# Side-chain swaps in a minibinder against a cyclophilin-like domain

The surface covered by this binder combined a strand edge, a set of loops with exposed hydrophobic side chains, and one face of a helix carrying both charged and nonpolar groups. It belongs to a cyclophilin TM1367-like domain-containing protein, and the binder was a 63-residue miniprotein with two helices. Nothing here comes from a binding experiment: every structure and outcome was computed.

Target sequence: MHRIKIEFEKGGVFTARLLEDEAPKTCDAILKHLPFAYKFHHSIVSGQAIVTLPPDLTVEPENQRTVGVPPGTLCFLVKDPPRNVPDEIYISYGLYFVSRCSTIDFQQPVNIFGQIESGFDELKKIGNRILMHGAEIVHFSLLEE

Starting binder: SLFGDKKFNKAEQKALLKLVEKPEKKHEKDMKVDAPHMSKKEAKDERKEFKEHMNFLRKRILR

This is the structural model for those sequences.
């Protein structure tokens, strides 16, 4: 099982475990892509979640979840060109995230590929910081122990 | 549908506030279905988180 470091440009460092049993192909693609950095914006209608513009990788659908993700979940929304949906990476930071609330008019399932292990109070503050003050670059790297 | 750093004019604020009414109504409907399968604490925490999120969302829209 691999673990990754997640660093927000305006402060905040987190460790996440990769969910390699649940999403082996997504996790393998992430591992091959590391290290990477993307600007994460706050979503308007997806709840307590921040999201990339399309990353420079793609994966196929795997465990596809629309409900029941805890705070700190790393999600890959797989592109769906017929519906004009690009690839996206989400980080949930609270209990209210649209994938948990599967009944908004259009809910797109995501691959669940990682879980932040601690620091959820700080993560929520950062999510709200991004909501109020704008996007931040977030750095992902393999955690060496 | 992503937030940037932009401040919204009054027409944009009105449209965004209306847009977020759907998640508000939807959450209450979902909780009626989900709450019987949750502990009292879990249901309370989720309602608290949702309310807190909606307060921040409105503050951002009206910034």
């Amino acid at each position: 099982m691999h673990r990754i470091k997640i660093e927000f440009e305006k402060g905040g460092v987190f460790t996440a475990r990769l969910l390699e049993d649940e999403a082996p192909k997504t996790c393998d693609a992430i591992l091959k892509h590391l290290p990477f950095a993307y600007k994460f914006h706050h979503s308007i209608v997806s709840g307590q979640a921040i999201v990339t513009l399309p990353p420079d990788l793609t994966v196929e659908p795997e465990n596809q979840r629309t409900v029941g993700v805890p705070p700190g979940t790393l999600c890959f929304l797989v592109k769906d060109p017929p519906r004009n949906v690009p690839d996206e990476i989400y980080i949930s930071y609270g209990l209210y995230f649209v994938s948990r609330c599967s009944t908004i008019d259009f809910q797109q399932p995501v691959n669940i590929f990682g879980q932040i292990e601690s620091g959820f109070d700080e993560l929520k503050k950062i999510g709200n910081r991004i909501l109020m003050h704008g996007a931040e670059i977030v750095h992902f790297s393999l955690l060496e122990e | 549908s992503l937030f940037g750093d932009k401040k919204f004019n009054k027409a944009e604020q009105k449209a965004l506030l209306k847009l977020v009414e759907k998640p508000e109504k939807k959450h209450e409907k979902d909780m009626k279905v989900d709450a019987p399968h949750m502990s009292k604490k879990e249901a309370k925490d989720e309602r608290k988180e949702f309310k807190e999120h909606m307060n921040f969302l409105r503050k951002r829209i009206l910034r």

The binder's N-terminal tail lay along target H41 to I44. Its first helix crossed target I44 and V45 and reached toward T103, while its second ran from target L95 and Y96 to the helix bearing K124, N128, L131 and M132. Each mutant was made from, and compared with, the best design so far. Swaps always refer to binder positions.

## 1. E49→D and R63→Q

The predicted effect of E49→D with R63→Q was positive. In the second helix, E49 had formed a salt bridge with target K124, hydrogen-bonded to Q48 and touched L95. The shorter aspartate kept the bridge, rested against Q48 and L95, and hydrogen-bonded to the L95 backbone. At the C-terminus, Q63 retained arginine's hydrogen bond to the target M132 backbone and added contact with that residue. Either swap could have helped, and both were carried forward.

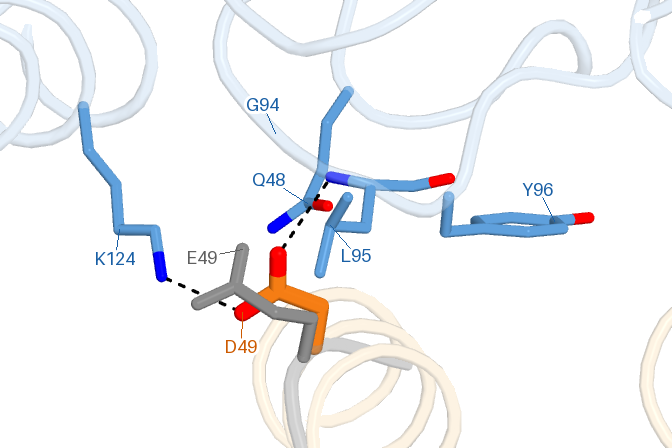
E49→D beside target Q48, L95 and K124, with the old side chain gray, the new one orange and target residues blue. Each close-up shows one of several predicted models, with close polar atoms joined by dashes; only those that persist from model to model count as bonds in the text.

## 2. K26→P and E52→K

With K26→P and E52→K, predicted affinity fell sharply. Position 26, in the first helix, traded contact with target I104 for V98, while position 52 lost its salt bridge to target K124. The binder moved, and its D49 lost the hydrogen bond to the target L95 backbone. Proline may have distorted the helix, and the new lysine may have been repelled by K124. Both were discarded.

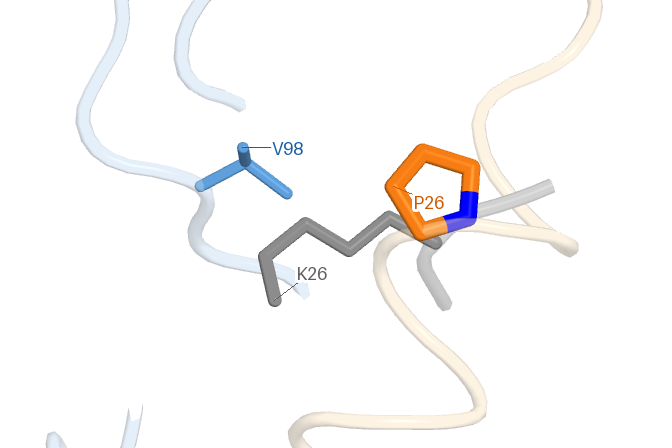
K26→P near target V98, with the old binder laid onto the new pose.

## 3. F3→M and V33→N

The mutant carrying F3→M and V33→N scored about level with the best design so far. In the tail, methionine preserved phenylalanine's backbone hydrogen bond to target H42 and its contacts with H42, I44 and L131, though not S43. A flexible hydrophobic chain apparently could stand in for the ring. V33 had only grazed target S102, and asparagine found no lasting partner. The pair was not adopted.

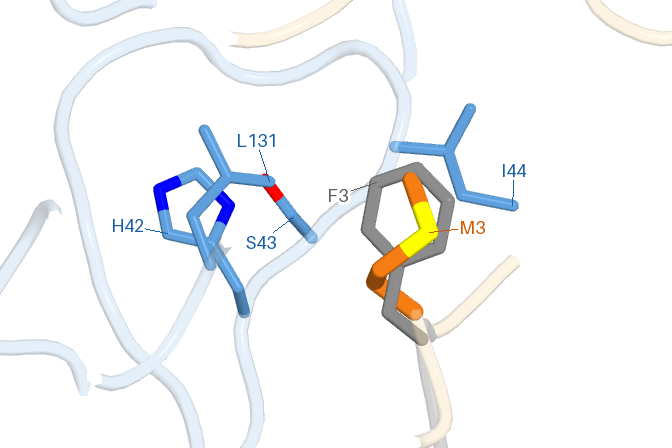
F3→M among target H42, S43, I44 and L131.

## 4. F3→A and K26→E

F3→A plus K26→E came out behind in the prediction. Alanine gave up the contacts with target H42, S43, I44 and L131 and only brushed H41. The tail slipped in register, with binder L2 taking over the backbone bond to target H42. Meanwhile, E26 left target I104 and scarcely reached R100. A methyl group was probably too small to anchor the tail, although the charge reversal may have contributed.

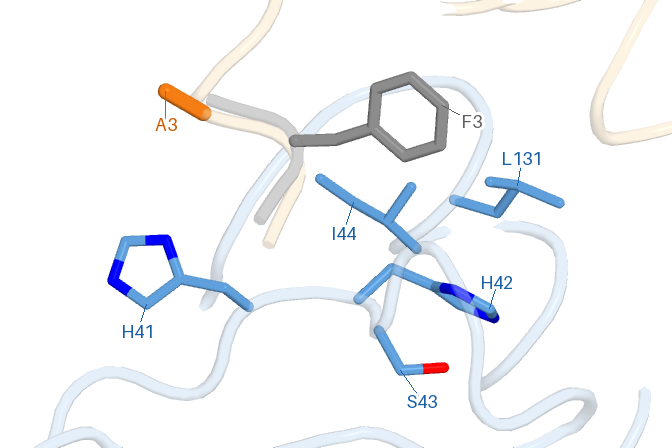
F3→A beside target H41, H42, I44 and L131.

## 5. D30→E

D30→E left predicted affinity essentially unchanged. Aspartate in the first helix had rested against target T103, whereas the longer glutamate formed a salt bridge with R100 and a hydrogen bond with Q107. Exposed polar pairs compete with water, which may explain why these attractive-looking contacts brought no net gain. D30 stayed.

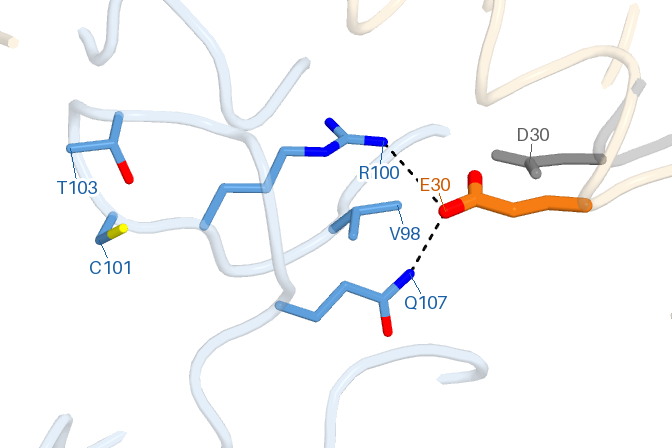
D30→E near target R100, T103 and Q107.

## 6. D49→S and K59→F

The combination of D49→S and K59→F was far inferior by the score. D49 had linked target Q48, L95 and K124, and K59 had lain against target M132. The mutant could not be placed reliably on the target, so its contacts were unknown. Losing the carboxylate was a plausible cause, since serine is short and uncharged, but the new phenylalanine could not be ruled out.

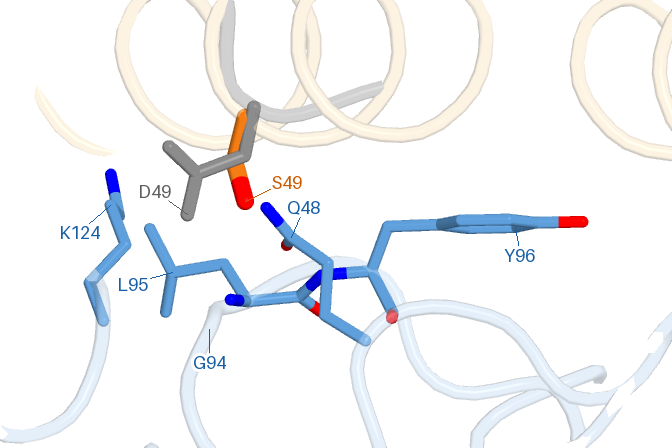
D49→S near target Q48, L95 and K124, with the mutant laid onto the earlier design's pose.

## 7. F3→M and F56→L

Predicted affinity rose with F3→M and F56→L. M3 again held target H42, I44 and L131 and kept the backbone bond. In the second helix, L56 met target N128 and M132, just as phenylalanine had, so the contacts offered no clear explanation. Leucine favors helices and may have fitted more comfortably, but it was never tested alone. This mutant became the best design so far.

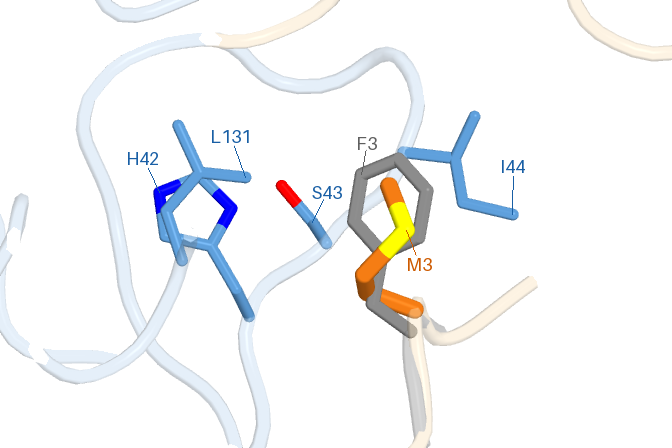
F3→M against target H42, S43, I44 and L131.

## 8. K26→R and L57→N

K26→R together with L57→N scored neither clearly above nor below the best design so far. In that design, K26 touched target C101 and F106 and hydrogen-bonded to T103, whereas arginine only skimmed T103. L57 had been at the fringe of target I44 and L131, and asparagine made a hydrogen bond to the I44 backbone. The changes may have offset each other or both mattered little. Neither was kept.

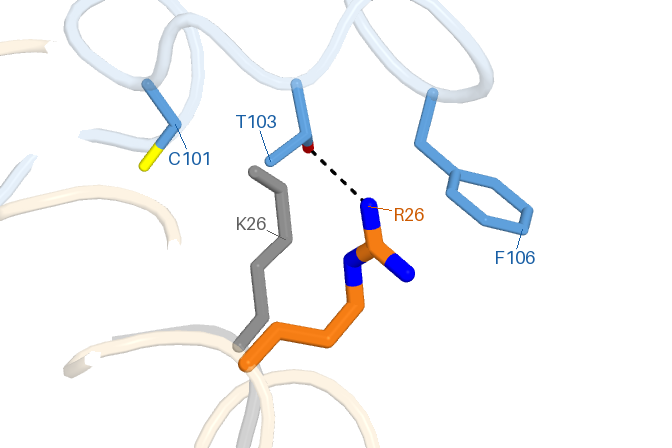
K26→R near target C101, T103 and F106.

## 9. F50→Q

On its own, F50→Q had a negative predicted effect. Glutamine still touched target Y96 from the second helix, but the binder repositioned, and its K26 and D30 lost their hydrogen bonds to target T103. A polar amide was probably a poorer partner for the tyrosine ring than phenylalanine's broad, nonpolar face. F50 remained.

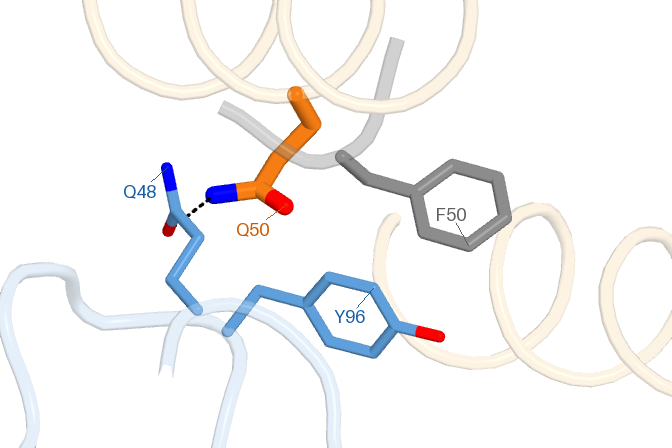
F50→Q beside target Q48 and Y96.

## 10. D49→I and Q63→M

D49→I with Q63→M came out far behind in the prediction. Isoleucine lost the salt bridge to target K124 and the hydrogen bond to the L95 backbone, leaving a faint contact with Q48. The binder settled differently, and its tail lost its original backbone pairing. Position 63 was only marginally in contact with target M132 before and after, so suspicion fell mainly on putting a branched hydrocarbon where a carboxylate had polar partners.

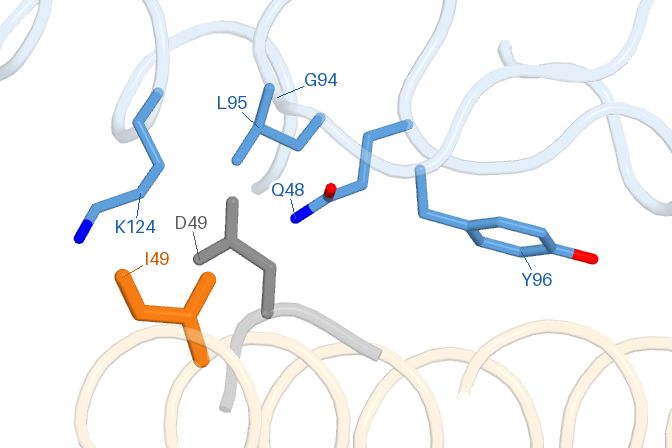
D49→I among target Q48, L95 and K124.

## 11. L19→E and F50→M

Introducing L19→E and F50→M lowered predicted affinity steeply. L19, in the first helix, had covered target V45. Glutamate instead paired with target R100 and sat near the like-charged D105. M50 still reached target Y96, but the binder moved and the tail's original backbone bonds broke. The new salt bridge apparently could not make up for losing the leucine contact, the aromatic ring, or both.

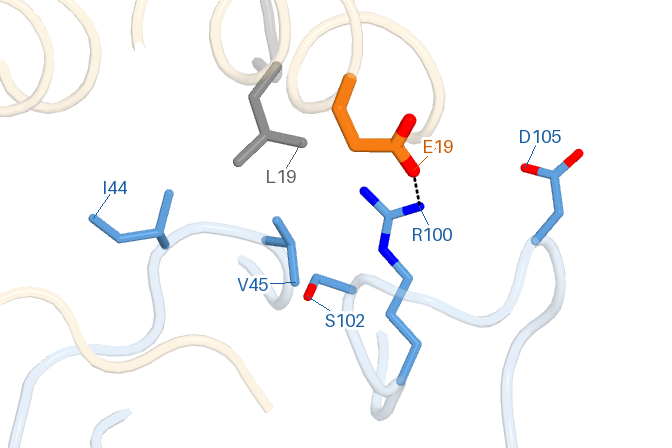
L19→E near target V45, R100 and D105.

## 12. E52→D and R60→Q

The mutant with E52→D and R60→Q scored below the best design so far. Both swaps shortened side chains facing the target helix. D52 no longer bridged to target K124. Q60 still touched target M132 but lost arginine's contact with L131 and the hydrogen bond to its backbone. Lost reach was a reasonable explanation, though this pair could not show which position mattered.

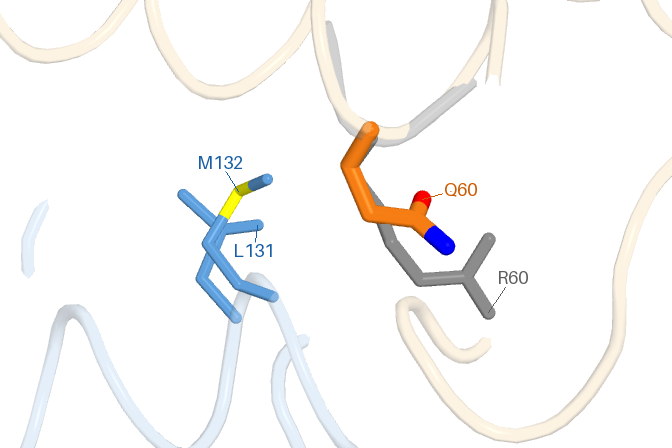
R60→Q beside target L131 and M132.

## 13. E52→Y

The predicted effect of E52→Y was neutral, and glutamate was retained. Tyrosine gave up the salt bridge to target K124 and lightly touched N128, while binder L56 gained contact with target L131. The bridge from position 52 therefore seemed dispensable, which pointed toward R60→Q as the likelier problem in the previous mutant.

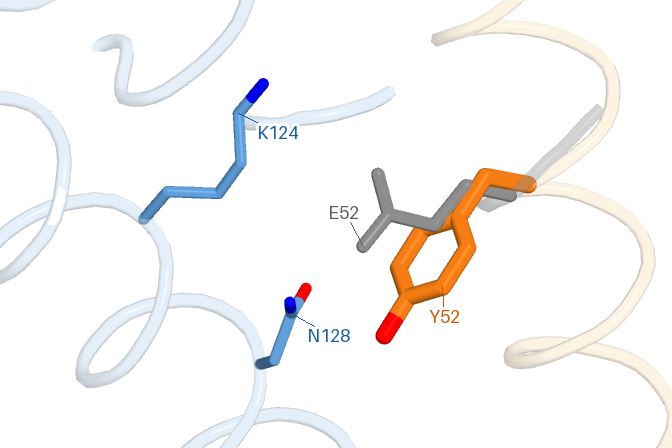
E52→Y near target K124 and N128.

## 14. L19→A

L19→A proved inferior by the score. Alanine did not maintain leucine's contact with target V45, the binder shifted, and the tail lost its backbone bonds to target H42 and I44. This single swap suggested that hydrophobic bulk at position 19 helped position the whole binder, consistent with the earlier glutamate mutant.

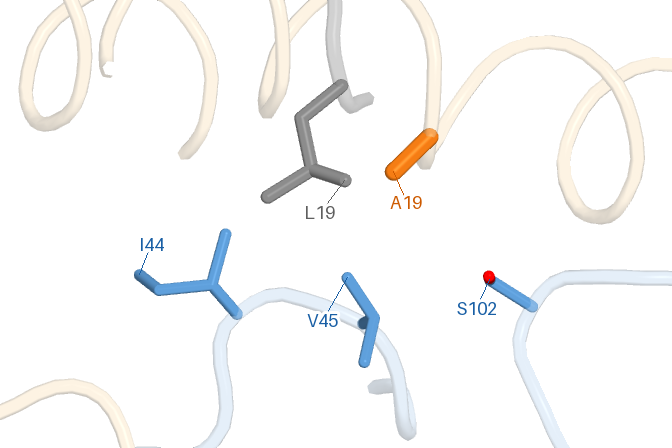
L19→A near target I44, V45 and S102.

## 15. D30→T and R60→W

For D30→T with R60→W, the predicted effect was strongly negative. D30 had touched target C101 and hydrogen-bonded to T103, while threonine only grazed R100. Tryptophan kept arginine's contacts with target L131 and M132, including the hydrogen bond to the L131 backbone. Binder L16 also lost touch with target I44. The contacts did not readily explain so large a drop, and neither swap could be singled out.

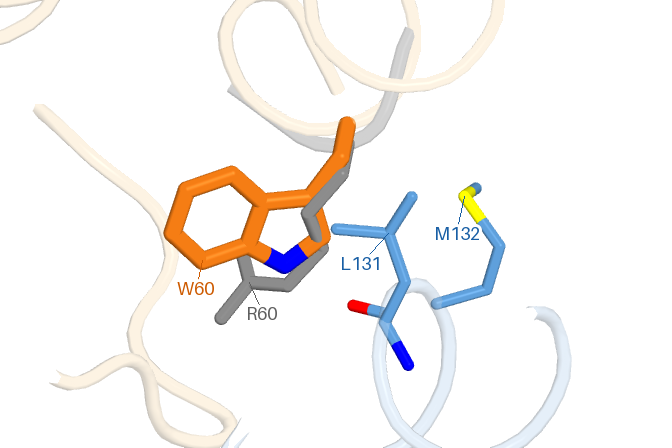
R60→W against target L131 and M132.

## 16. P23→M and L56→E

The P23→M and L56→E mutant scored far below the best design so far. P23 had rested against target V45, and L56 against target N128 and M132. No trustworthy binding arrangement emerged, so new contacts could not be read. Placing a charge beside the nonpolar M132 was a plausible cost, but the methionine at position 23 may also have played a part.

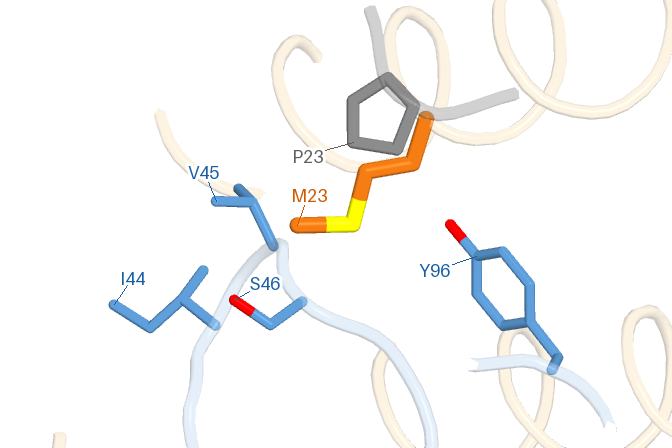
P23→M near target I44, V45 and Y96, with the mutant laid onto the earlier design's pose.

## 17. P23→L

P23→L came out ahead in the prediction and was kept. Leucine preserved the contact with target V45. Binder K26 gained contact with target I104 and binder M54 with target Y96, although the hydrogen bonds to target T103 disappeared. Replacing proline restored a backbone NH within the first helix, which may have steadied it while keeping a hydrophobic group against V45. Methionine would have done that too, making L56→E the likelier culprit in the previous mutant.

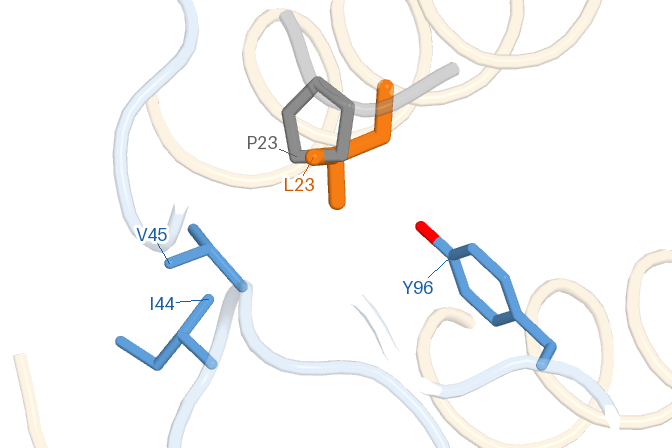
P23→L beside target I44, V45 and Y96.

## The resulting design

The best design overall was mutant 17, carrying F3→M, P23→L, E49→D, F56→L and R63→Q. It scored far above the starting binder, and its interface was predicted with confidence.

Final binder: SLMGDKKFNKAEQKALLKLVEKLEKKHEKDMKVDAPHMSKKEAKDERKDFKEHMNLLRKRILQ

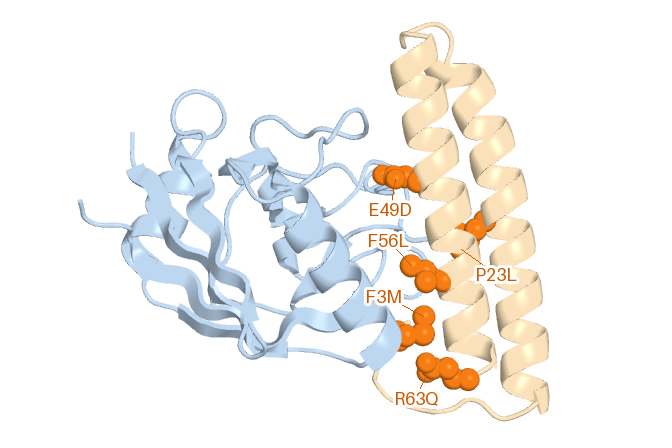
The whole final complex, with the target pale blue, the binder pale orange and side chains that differ from the start as orange spheres.

## What this target wants from a binder

The predictions favor a tail that pairs its backbone with target H42 and I44, with a sizeable hydrophobic residue, methionine or phenylalanine, at binder position 3. They favor leucines at binder positions 19 and 23 over target V45, and phenylalanine at 50 against target Y96. Single swaps gave the most direct support for these last three choices.

With less certainty, because the swaps came in pairs, they favor aspartate at binder position 49 between target K124 and the L95 backbone, leucine at 56 near target N128 and M132, and arginine at 60 reaching the target L131 backbone.

The changes to avoid, by these predictions, are shrinking the hydrophobic anchors, making them polar or charged, and removing the carboxylate at binder position 49. Proline in the first helix also looks unfavorable. Salt bridges deserve individual judgment: adding one from binder position 30 and removing one from 52 each left predicted affinity about where it was.